# A minibinder against a Streptomyces serine/threonine protein kinase

The target, a serine/threonine protein kinase from an unclassified Streptomyces, or possibly one domain of it: MRLRRPASTAAAAVAIAAATALAASPAHAAEQWITFSYESPSGGWGYSTVTTGTSLKQLTCDQGTPDGLRTVSHLTMPNGNVHTLHASQGSGKCIDGSYSPMRGTYTLRVCLRNGAYGTDRHCDQNTFQY

The starting binder, 63 residues long: QKLTYSVEIEIGDTLYIGSFKPKRVRVRFIGDPEPKIVDLEPGKQYRISQPEKDEPVEIEVLN

The predicted pose of the binder on its target:
Amino acid sequence: MRLRRPASTAAAAVAIAAATALAASPAHAAEQWITFSYESPSGGWGYSTVTTGTSLKQLTCDQGTPDGLRTVSHLTMPNGNVHTLHASQGSGKCIDGSYSPMRGTYTLRVCLRNGAYGTDRHCDQNTFQY
Amino acid sequence: QKLTYSVEIEIGDTLYIGSFKPKRVRVRFIGDPEPKIVDLEPGKQYRISQPEKDEPVEIEVLN
Repeated sequence: MRLRRPASTAAAAVAIAAATALAASPAHAAEQWITFSYESPSGGWGYSTVTTGTSLKQLTCDQGTPDGLRTVSHLTMPNGNVHTLHASQGSGKCIDGSYSPMRGTYTLRVCLRNGAYGTDRHCDQNTFQY
Repeated sequence: QKLTYSVEIEIGDTLYIGSFKPKRVRVRFIGDPEPKIVDLEPGKQYRISQPEKDEPVEIEVLN
């Protein structure tokens, strides 16, 4: 007898797919993107993260040697809106913001700045898809 | 330049380190004697996922 394997044997995979669906009920694991500024000549630096969840969380933290610079992050959303946070409370201090998530391309940029209106310096960035 | 940051990664979570310039980082789970040195390429992500135990990962920027 020719072994004409009916697709019905593969149709038993329907029950396997149902069992897989039963086992594949994961909570979304959080994803996080991080980038760091470069260090100033005086040893100050900072970092910023974006973390997924019910909302997107943007965290910005000043770090390193206290040098009078603040850490500034710019989160560019897929629609072009930019959220800017200033970590200006001293080294080791952070500030955060929360936003509605959207799919698309993000750019998270982190810099050091002298005062609220200074020029961004020592910048780096993390461009990512969500 | 040498910058060190520790982050806690919960089991099931993923961390992505990115840069738009060449950047070298050292990644170490605290308590692990074998750190990994990674050269980040512009626009690429280095993925760190779920350690075998709940402990901080240390990220050290080497340049």

The binder's second strand pairs with the target backbone from Ala30 to Ile34. Nearby, the target offers a hydrophobic face (Ile34, Phe36, Trp45 and Tyr47) bordered by Glu39, and a polar stretch from Asp124 to Thr127 that meets the binder's loops. All structures and outcomes described here are computational predictions rather than experimental measurements.

Each design mutates the running best, initially the starting binder. Mutated residues always belong to the binder, and the partners they touch belong to the target.

## The paired strand and its surroundings

The first design puts isoleucine in place of Leu3, which lies against Glu39 and Trp45, and serine in place of Gly18, whose backbone bonds to Ile34 and Thr35. It ranks far lower, and no reliable binding mode emerges. One possibility is that the paired strand lacks room for a side chain at position 18.

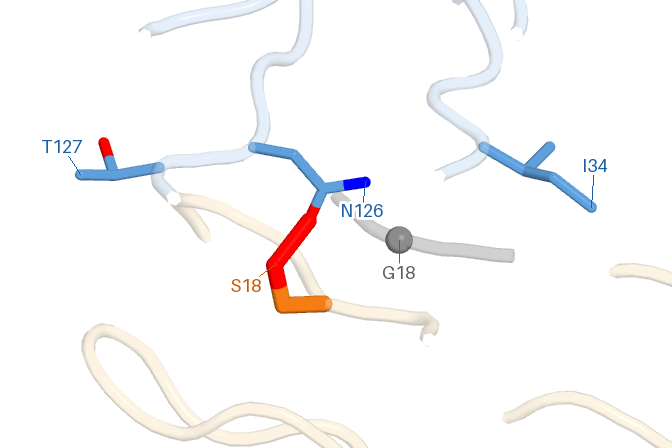
Serine (orange) in place of Gly18 (gray), with target Ile34, Asn126 and Thr127 (blue). Here and below, any dashes link polar atoms that lie close in one sampled model; the text counts only contacts that most of the models share.

Next come leucine in place of Tyr16, whose side chain contacts Glu31 and Trp33, and asparagine in place of Ser19, a loop residue hydrogen-bonded to Asp124. The predicted effect is strongly negative. The binder cannot be placed with confidence, so lost aromatic packing is only a tentative explanation.

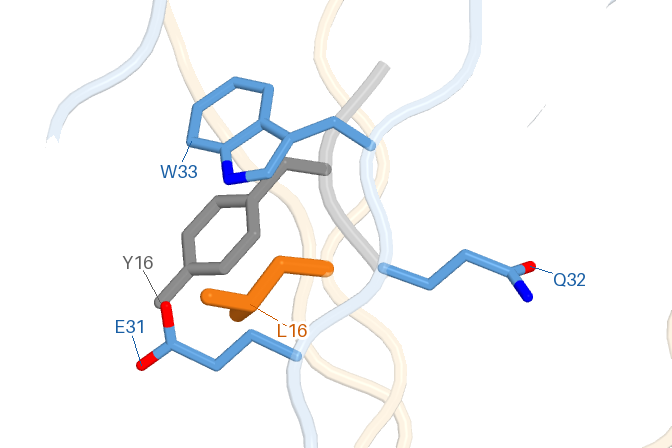
Leucine in place of Tyr16, with target Glu31, Gln32 and Trp33.

Serine goes in place of Thr14, which pairs with Ala30 and Gln32, and asparagine in place of Gln45, which bonds from a loop to Asn126 and the Thr127 backbone. This design ranks higher and becomes the running best. Ser14 keeps the pairing, Asn45 keeps the Asn126 bond, and binder Tyr5 gains a hydrogen bond to Gln32. These small changes do not reveal which mutation helps.

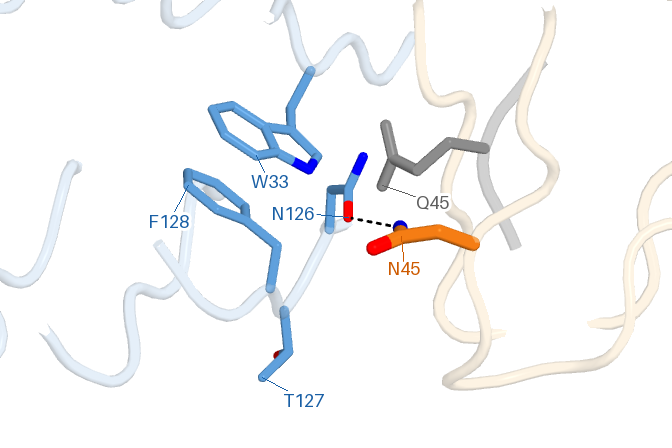
Asparagine in place of Gln45, with target Trp33, Asn126 and Thr127.

Isoleucine in place of Leu3, beside Glu39 and Trp45, now accompanies arginine in place of Lys23, a third-strand residue that bonds to the Phe36 backbone, touches Tyr38 and forms a salt bridge with Asp124. The calculation strongly favors the pair, and both are carried forward. Ile3 additionally reaches Phe36, Arg23 adds a bond to the Ser37 backbone, and binder Phe20 settles against Asp124. Arginine's extra hydrogen-bond donors and isoleucine's branched shape may both contribute. The result also casts suspicion on Ser18 in the first design.

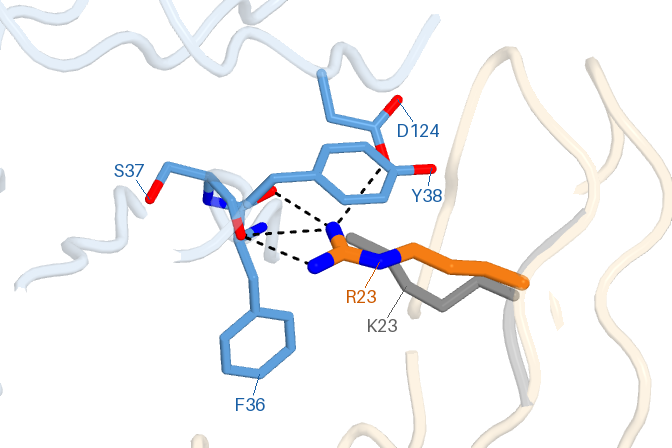
Arginine in place of Lys23, with target Phe36, Ser37, Tyr38 and Asp124.

## Around target Gln125 and Phe36

The next design has tyrosine in place of Phe20, a loop residue resting on Asp124 and Gln125, and tyrosine in place of Ile59, which touches Phe36 from the sixth strand. It is predicted to destabilize the complex greatly. Tyr20 keeps the old contacts, but Tyr59 and binder Ile3 lose Phe36, and binder Gly18 loses its bond to Ile34. A bulky ring at position 59 may disturb the fit.

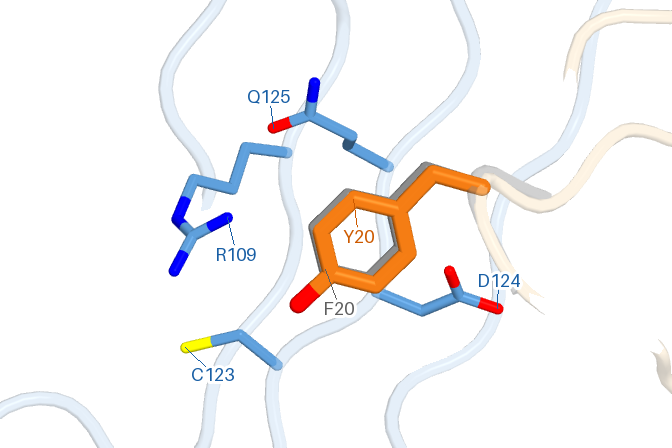
Tyrosine in place of Phe20, with target Asp124 and Gln125.

Phenylalanine in place of Leu15, which covers Gln32 and Ile34, is combined with isoleucine in place of Phe20, beside Asp124 and Gln125. The change is predicted to be neutral, so the running best stands. Phe15 keeps the same partners, while Ile20 keeps the backbone bonds but stops packing against Asp124. Position 20 appears not to need a ring.

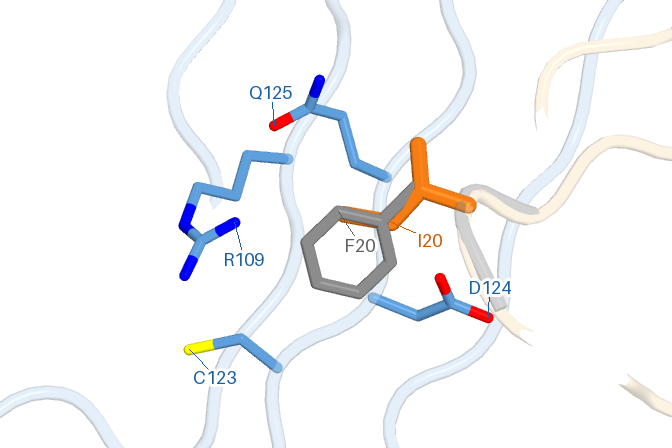
Isoleucine in place of Phe20, with target Asp124 and Gln125.

Two neighbors of Phe36 change together: tryptophan in place of Ile3, which also touches Glu39 and Trp45, and isoleucine in place of Val61. The design ranks lower. Ile61 still meets Phe36 but Trp3 does not, suggesting that the large indole fits this corner less well.

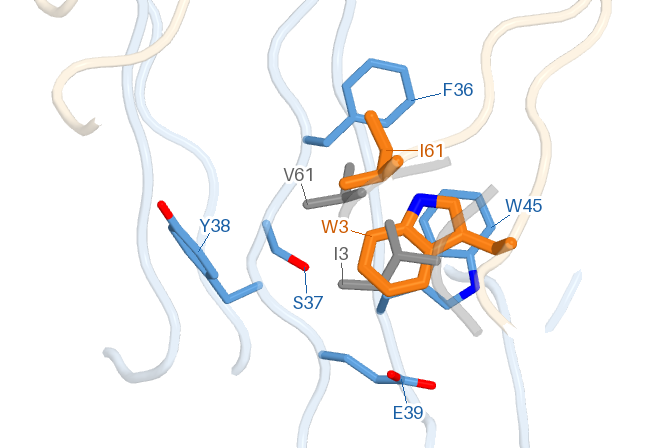
Tryptophan in place of Ile3 and isoleucine in place of Val61, with target Phe36, Glu39 and Trp45.

Along the polar stretch, leucine goes in place of Phe20, on Asp124 and Gln125, and serine in place of Asn45, which in the running best bonds to both Asn126 and Thr127. The ranking hardly moves. Leu20 gives up packing with Asp124 and Ser45 loses Thr127, but new backbone hydrogen bonds from binder Tyr16, Gly18 and Ser19 may compensate.

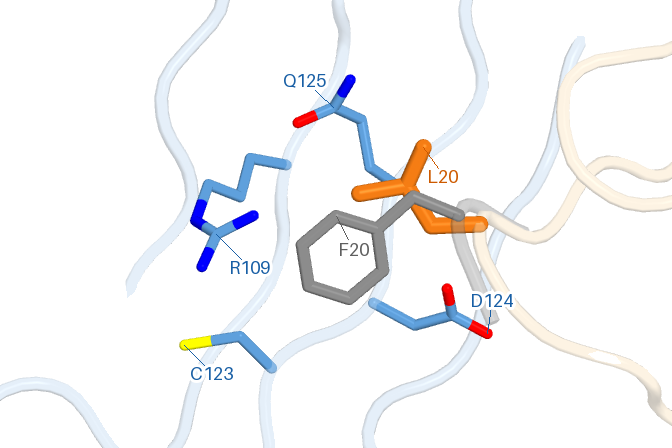
Leucine in place of Phe20, with target Asp124 and Gln125.

## The hydrophobic face and the strand edge

Binder Tyr5, on the first strand, lies across Ile34, Phe36 and Tyr47 and bonds to Gln32. This design puts leucine in place of Tyr5 and again in place of Phe20, next to Asp124 and Gln125. The predicted effect is neutral. Leu5 retains only Phe36 and Tyr47, which may be the essential part of the job, and Leu20 preserves the backbone bonds.

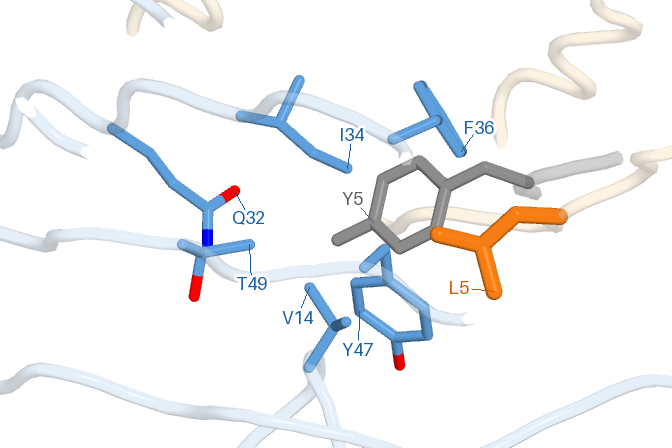
Leucine in place of Tyr5, with target Gln32, Ile34, Phe36 and Tyr47.

On the same face, phenylalanine in place of Tyr5 comes with tryptophan in place of Tyr16, the neighbor of Glu31 and Trp33. The calculation strongly disfavors them. The binder shifts: Phe5 loses Gln32 and trades Tyr47 for Trp45, Trp16 reaches Leu22, and binder Gly18 unpairs from Ile34. Even conservative aromatic swaps can apparently pull the strand out of position.

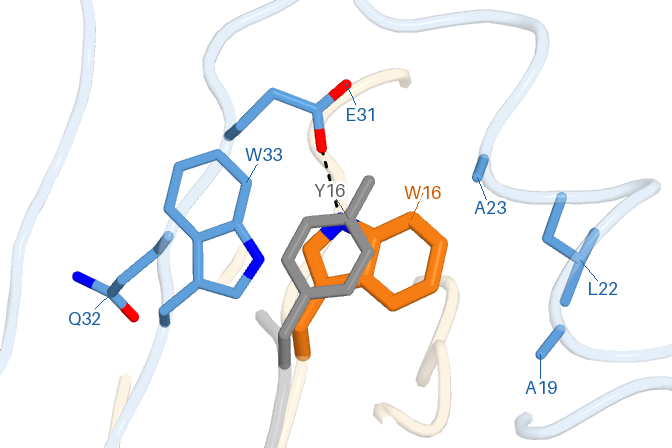
Tryptophan in place of Tyr16, with target Leu22, Glu31 and Trp33, the old binder overlaid on the new pose.

Tryptophan in place of Ile3, which contacts Phe36, Glu39 and Trp45, is now paired with histidine in place of Leu15, over Gln32 and Ile34. This is predicted to be highly deleterious. Trp3 loses Glu39, His15 bonds to Gln32 but leaves Ile34, and binder Gly18 loses its pairing. Bulk at position 3, polarity at 15, or both could be responsible.

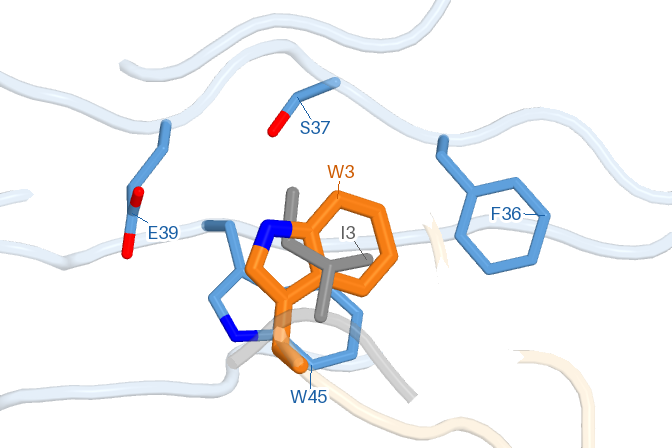
Tryptophan in place of Ile3, with target Phe36, Glu39 and Trp45, the old binder overlaid on the new pose.

Another design has serine in place of Gly18, the backbone partner of Ile34, and leucine in place of Val61, against Phe36. It ranks far below the running best. Leu61 keeps its contact, but Ser18 bonds to Asn126 instead of Ile34, the binder moves, and its Asn45 loses hold of the target. Glycine, with no side chain, probably allows a closer approach than serine can.

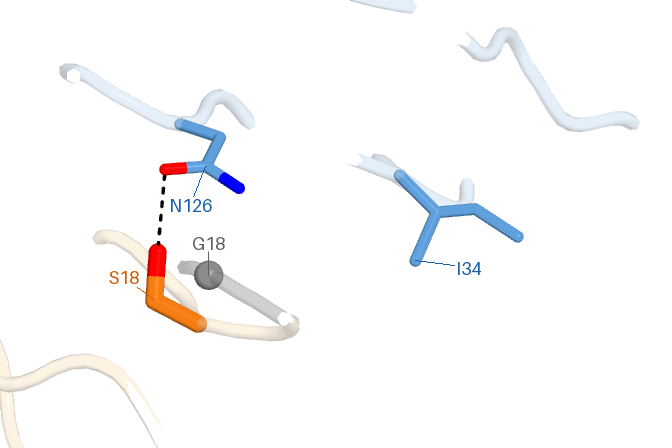
Serine in place of Gly18, with target Ile34 and Asn126.

Asparagine in place of Ser14, paired with Ala30 and Gln32, joins leucine in place of Phe20, on Asp124 and Gln125. The calculation is essentially indifferent. Asn14 adds a hydrogen bond to Glu31, and both positions keep their backbone bonds, which may matter more than these side-chain differences.

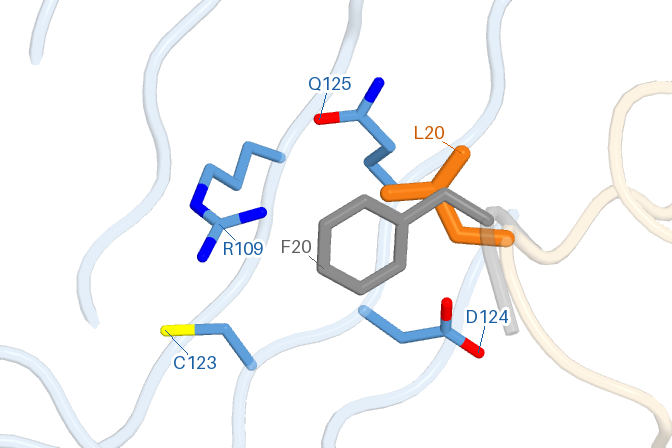
Leucine in place of Phe20, with target Arg109, Cys123, Asp124 and Gln125.

Lysine goes in place of Tyr5, which spans Ile34, Phe36 and Tyr47, and histidine in place of Gly18, opposite Ile34. The predicted effect is large and negative. Lys5 turns toward Trp45 and the Ser37 backbone while keeping Phe36. His18 leaves Ile34 for Gln125 and Asn126, and binder Phe20 unpairs from Gln125. Crowding at position 18 is again plausible, as is a penalty for charge on a hydrophobic face.

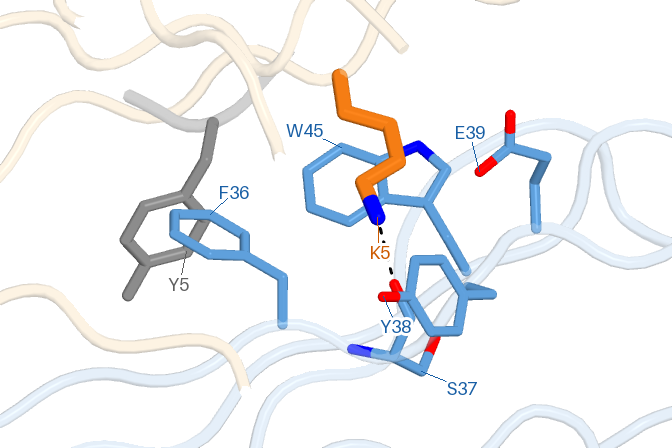
Lysine in place of Tyr5, with target Phe36, Ser37 and Trp45, the old binder overlaid on the new pose.

## Target Glu39, Asp124 and the edges of the site

Lysine in place of Ile3, which touches Phe36, Glu39 and Trp45, comes with serine in place of Phe20, which rests on Asp124 and Gln125. The pair is predicted to be beneficial and gives the new running best. Lys3 gives up Phe36 but forms a salt bridge with Glu39 while still lying along Trp45. Ser20 keeps the backbone bonds and adds a side-chain hydrogen bond to Asp124. Each offers a carboxylate a polar partner, so either could explain the gain.

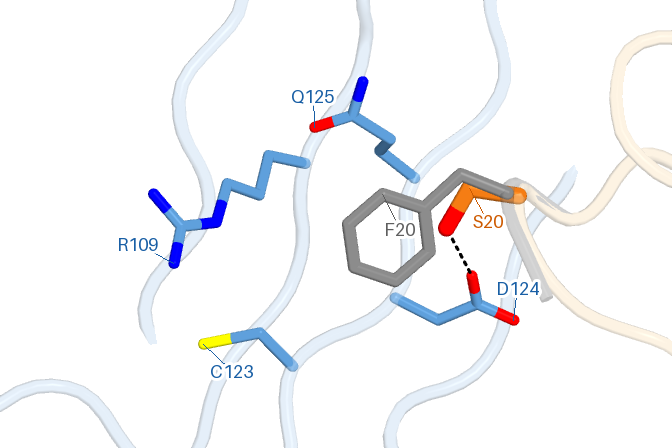
Serine in place of Phe20, with target Asp124 and Gln125.

Arginine in place of Lys3, the salt-bridge partner of Glu39, is tried with threonine in place of Ser19, which bonds to Asp124. The design ranks about level and is not kept. Arg3 preserves the bridge, suggesting that either cation serves, while Thr19 exchanges the Asp124 bond for backbone pairing with Gln125.

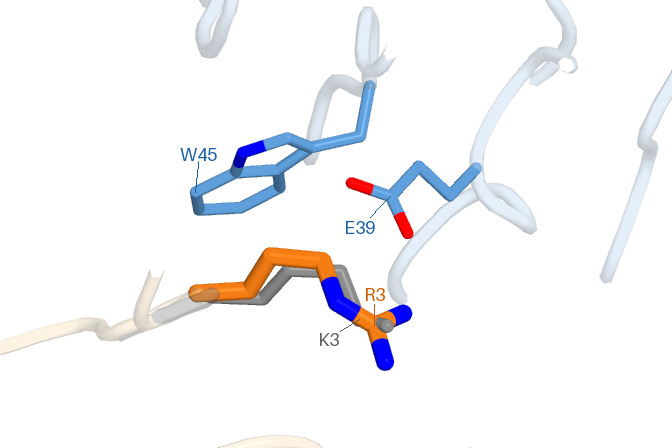
Arginine in place of Lys3, with target Glu39 and Trp45.

Methionine goes in place of Tyr5, whose reach across the hydrophobic face now includes Thr49, and lysine in place of Ser20, bonded to Asp124. The calculation disfavors this design. Met5 holds only Phe36 and Tyr47, and Lys20 lacks the side-chain bond to Asp124. Leucine at position 5 was tolerated with the same reduced contacts, so losing serine may matter, though the two effects are not separated.

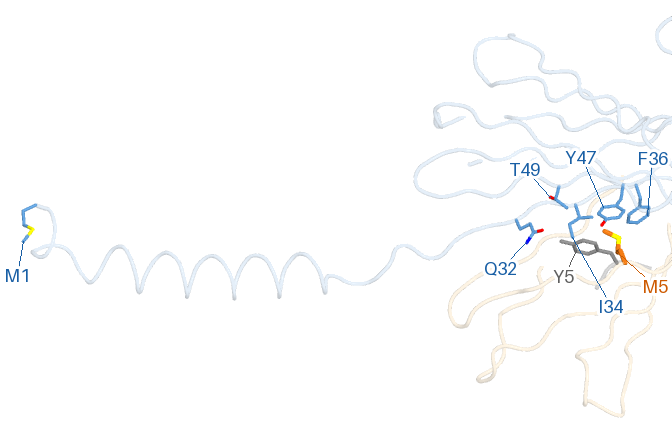
Methionine in place of Tyr5, with target Ile34, Phe36, Tyr47 and Thr49.

Isoleucine in place of Thr4, which only grazes Trp45, accompanies tyrosine in place of Asp13, a loop residue bonded to the Ala30 backbone. They are predicted to destabilize the complex. Ile4 stays peripheral, Tyr13 leans on Ala29 and Ala30 without that bond, and binder Tyr5 loses Thr49. The added packing may not repay the lost hydrogen bond.

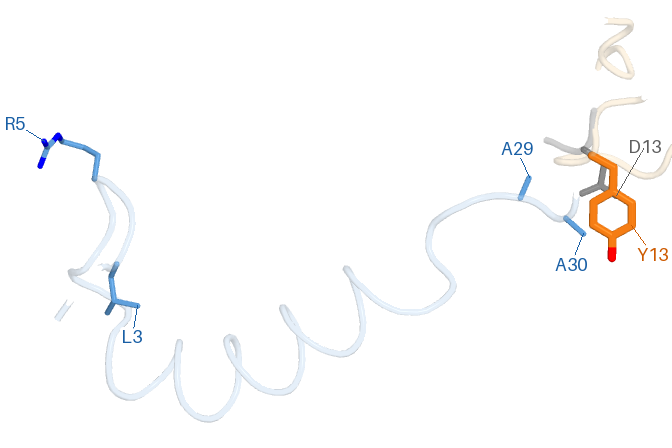
Tyrosine in place of Asp13, with target Ala29 and Ala30.

Arginine goes in place of Ile17, which touches Ile34 from the paired strand, and methionine in place of Asn45, bonded to Asn126 and Thr127. The design ranks much lower, with no trustworthy arrangement of the complex to inspect. Placing charge by a hydrophobic residue and removing a hydrogen-bonding amide could each be costly.

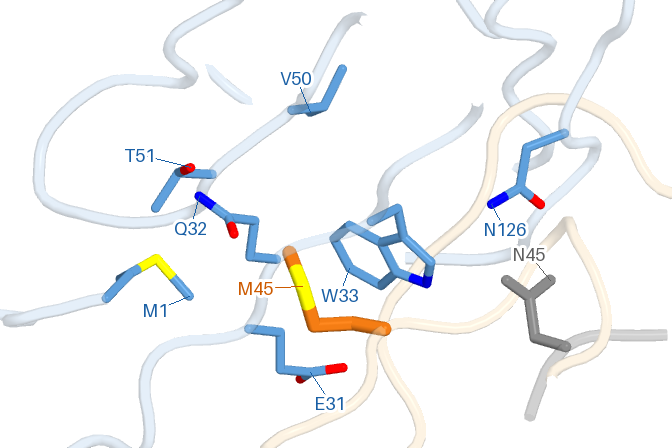
Methionine in place of Asn45, with target Trp33 and Asn126, the variant overlaid on the earlier pose.

## The interface as a whole

The best design overall carries Lys3, Ser14, Ser20, Arg23 and Asn45. It ranks far above the start, and its interface is predicted with confidence.

Its sequence: QKKTYSVEIEIGDSLYIGSSKPRRVRVRFIGDPEPKIVDLEPGKNYRISQPEKDEPVEIEVLN

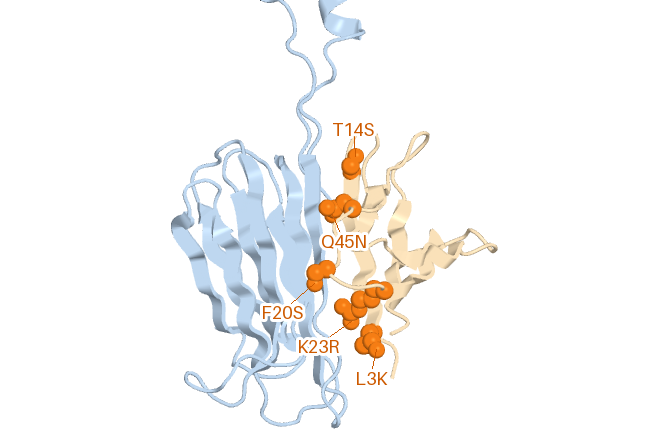
The final complex, with the target pale blue, the binder pale orange and side chains that differ from the start as orange spheres.

The predictions favor a binder whose positions 14, 16 and 18 pair with the target backbone from Ala30 to Ile34. Gly18 and Tyr16 look worth preserving, since every design replacing either ranks far lower, although always alongside another mutation. Over the target's hydrophobic face, the favored binder has tyrosine at position 5, with leucine tolerated, and compact nonpolar side chains at 17, 59 and 61.

Around that core, the calculation prefers polar partners: lysine or arginine at position 3 for target Glu39, serine at 20 and arginine at 23 for target Asp124, a short hydrogen-bonding residue at 45 for target Asn126, and aspartate at 13 beside target Ala30. Position 20 also accepts phenylalanine, leucine and isoleucine, probably because its backbone does much of the work. With the same caveat about paired mutations, the predictions argue against a side chain at position 18, tryptophan at 3, tyrosine at 59, and positive charge at 5 or 17.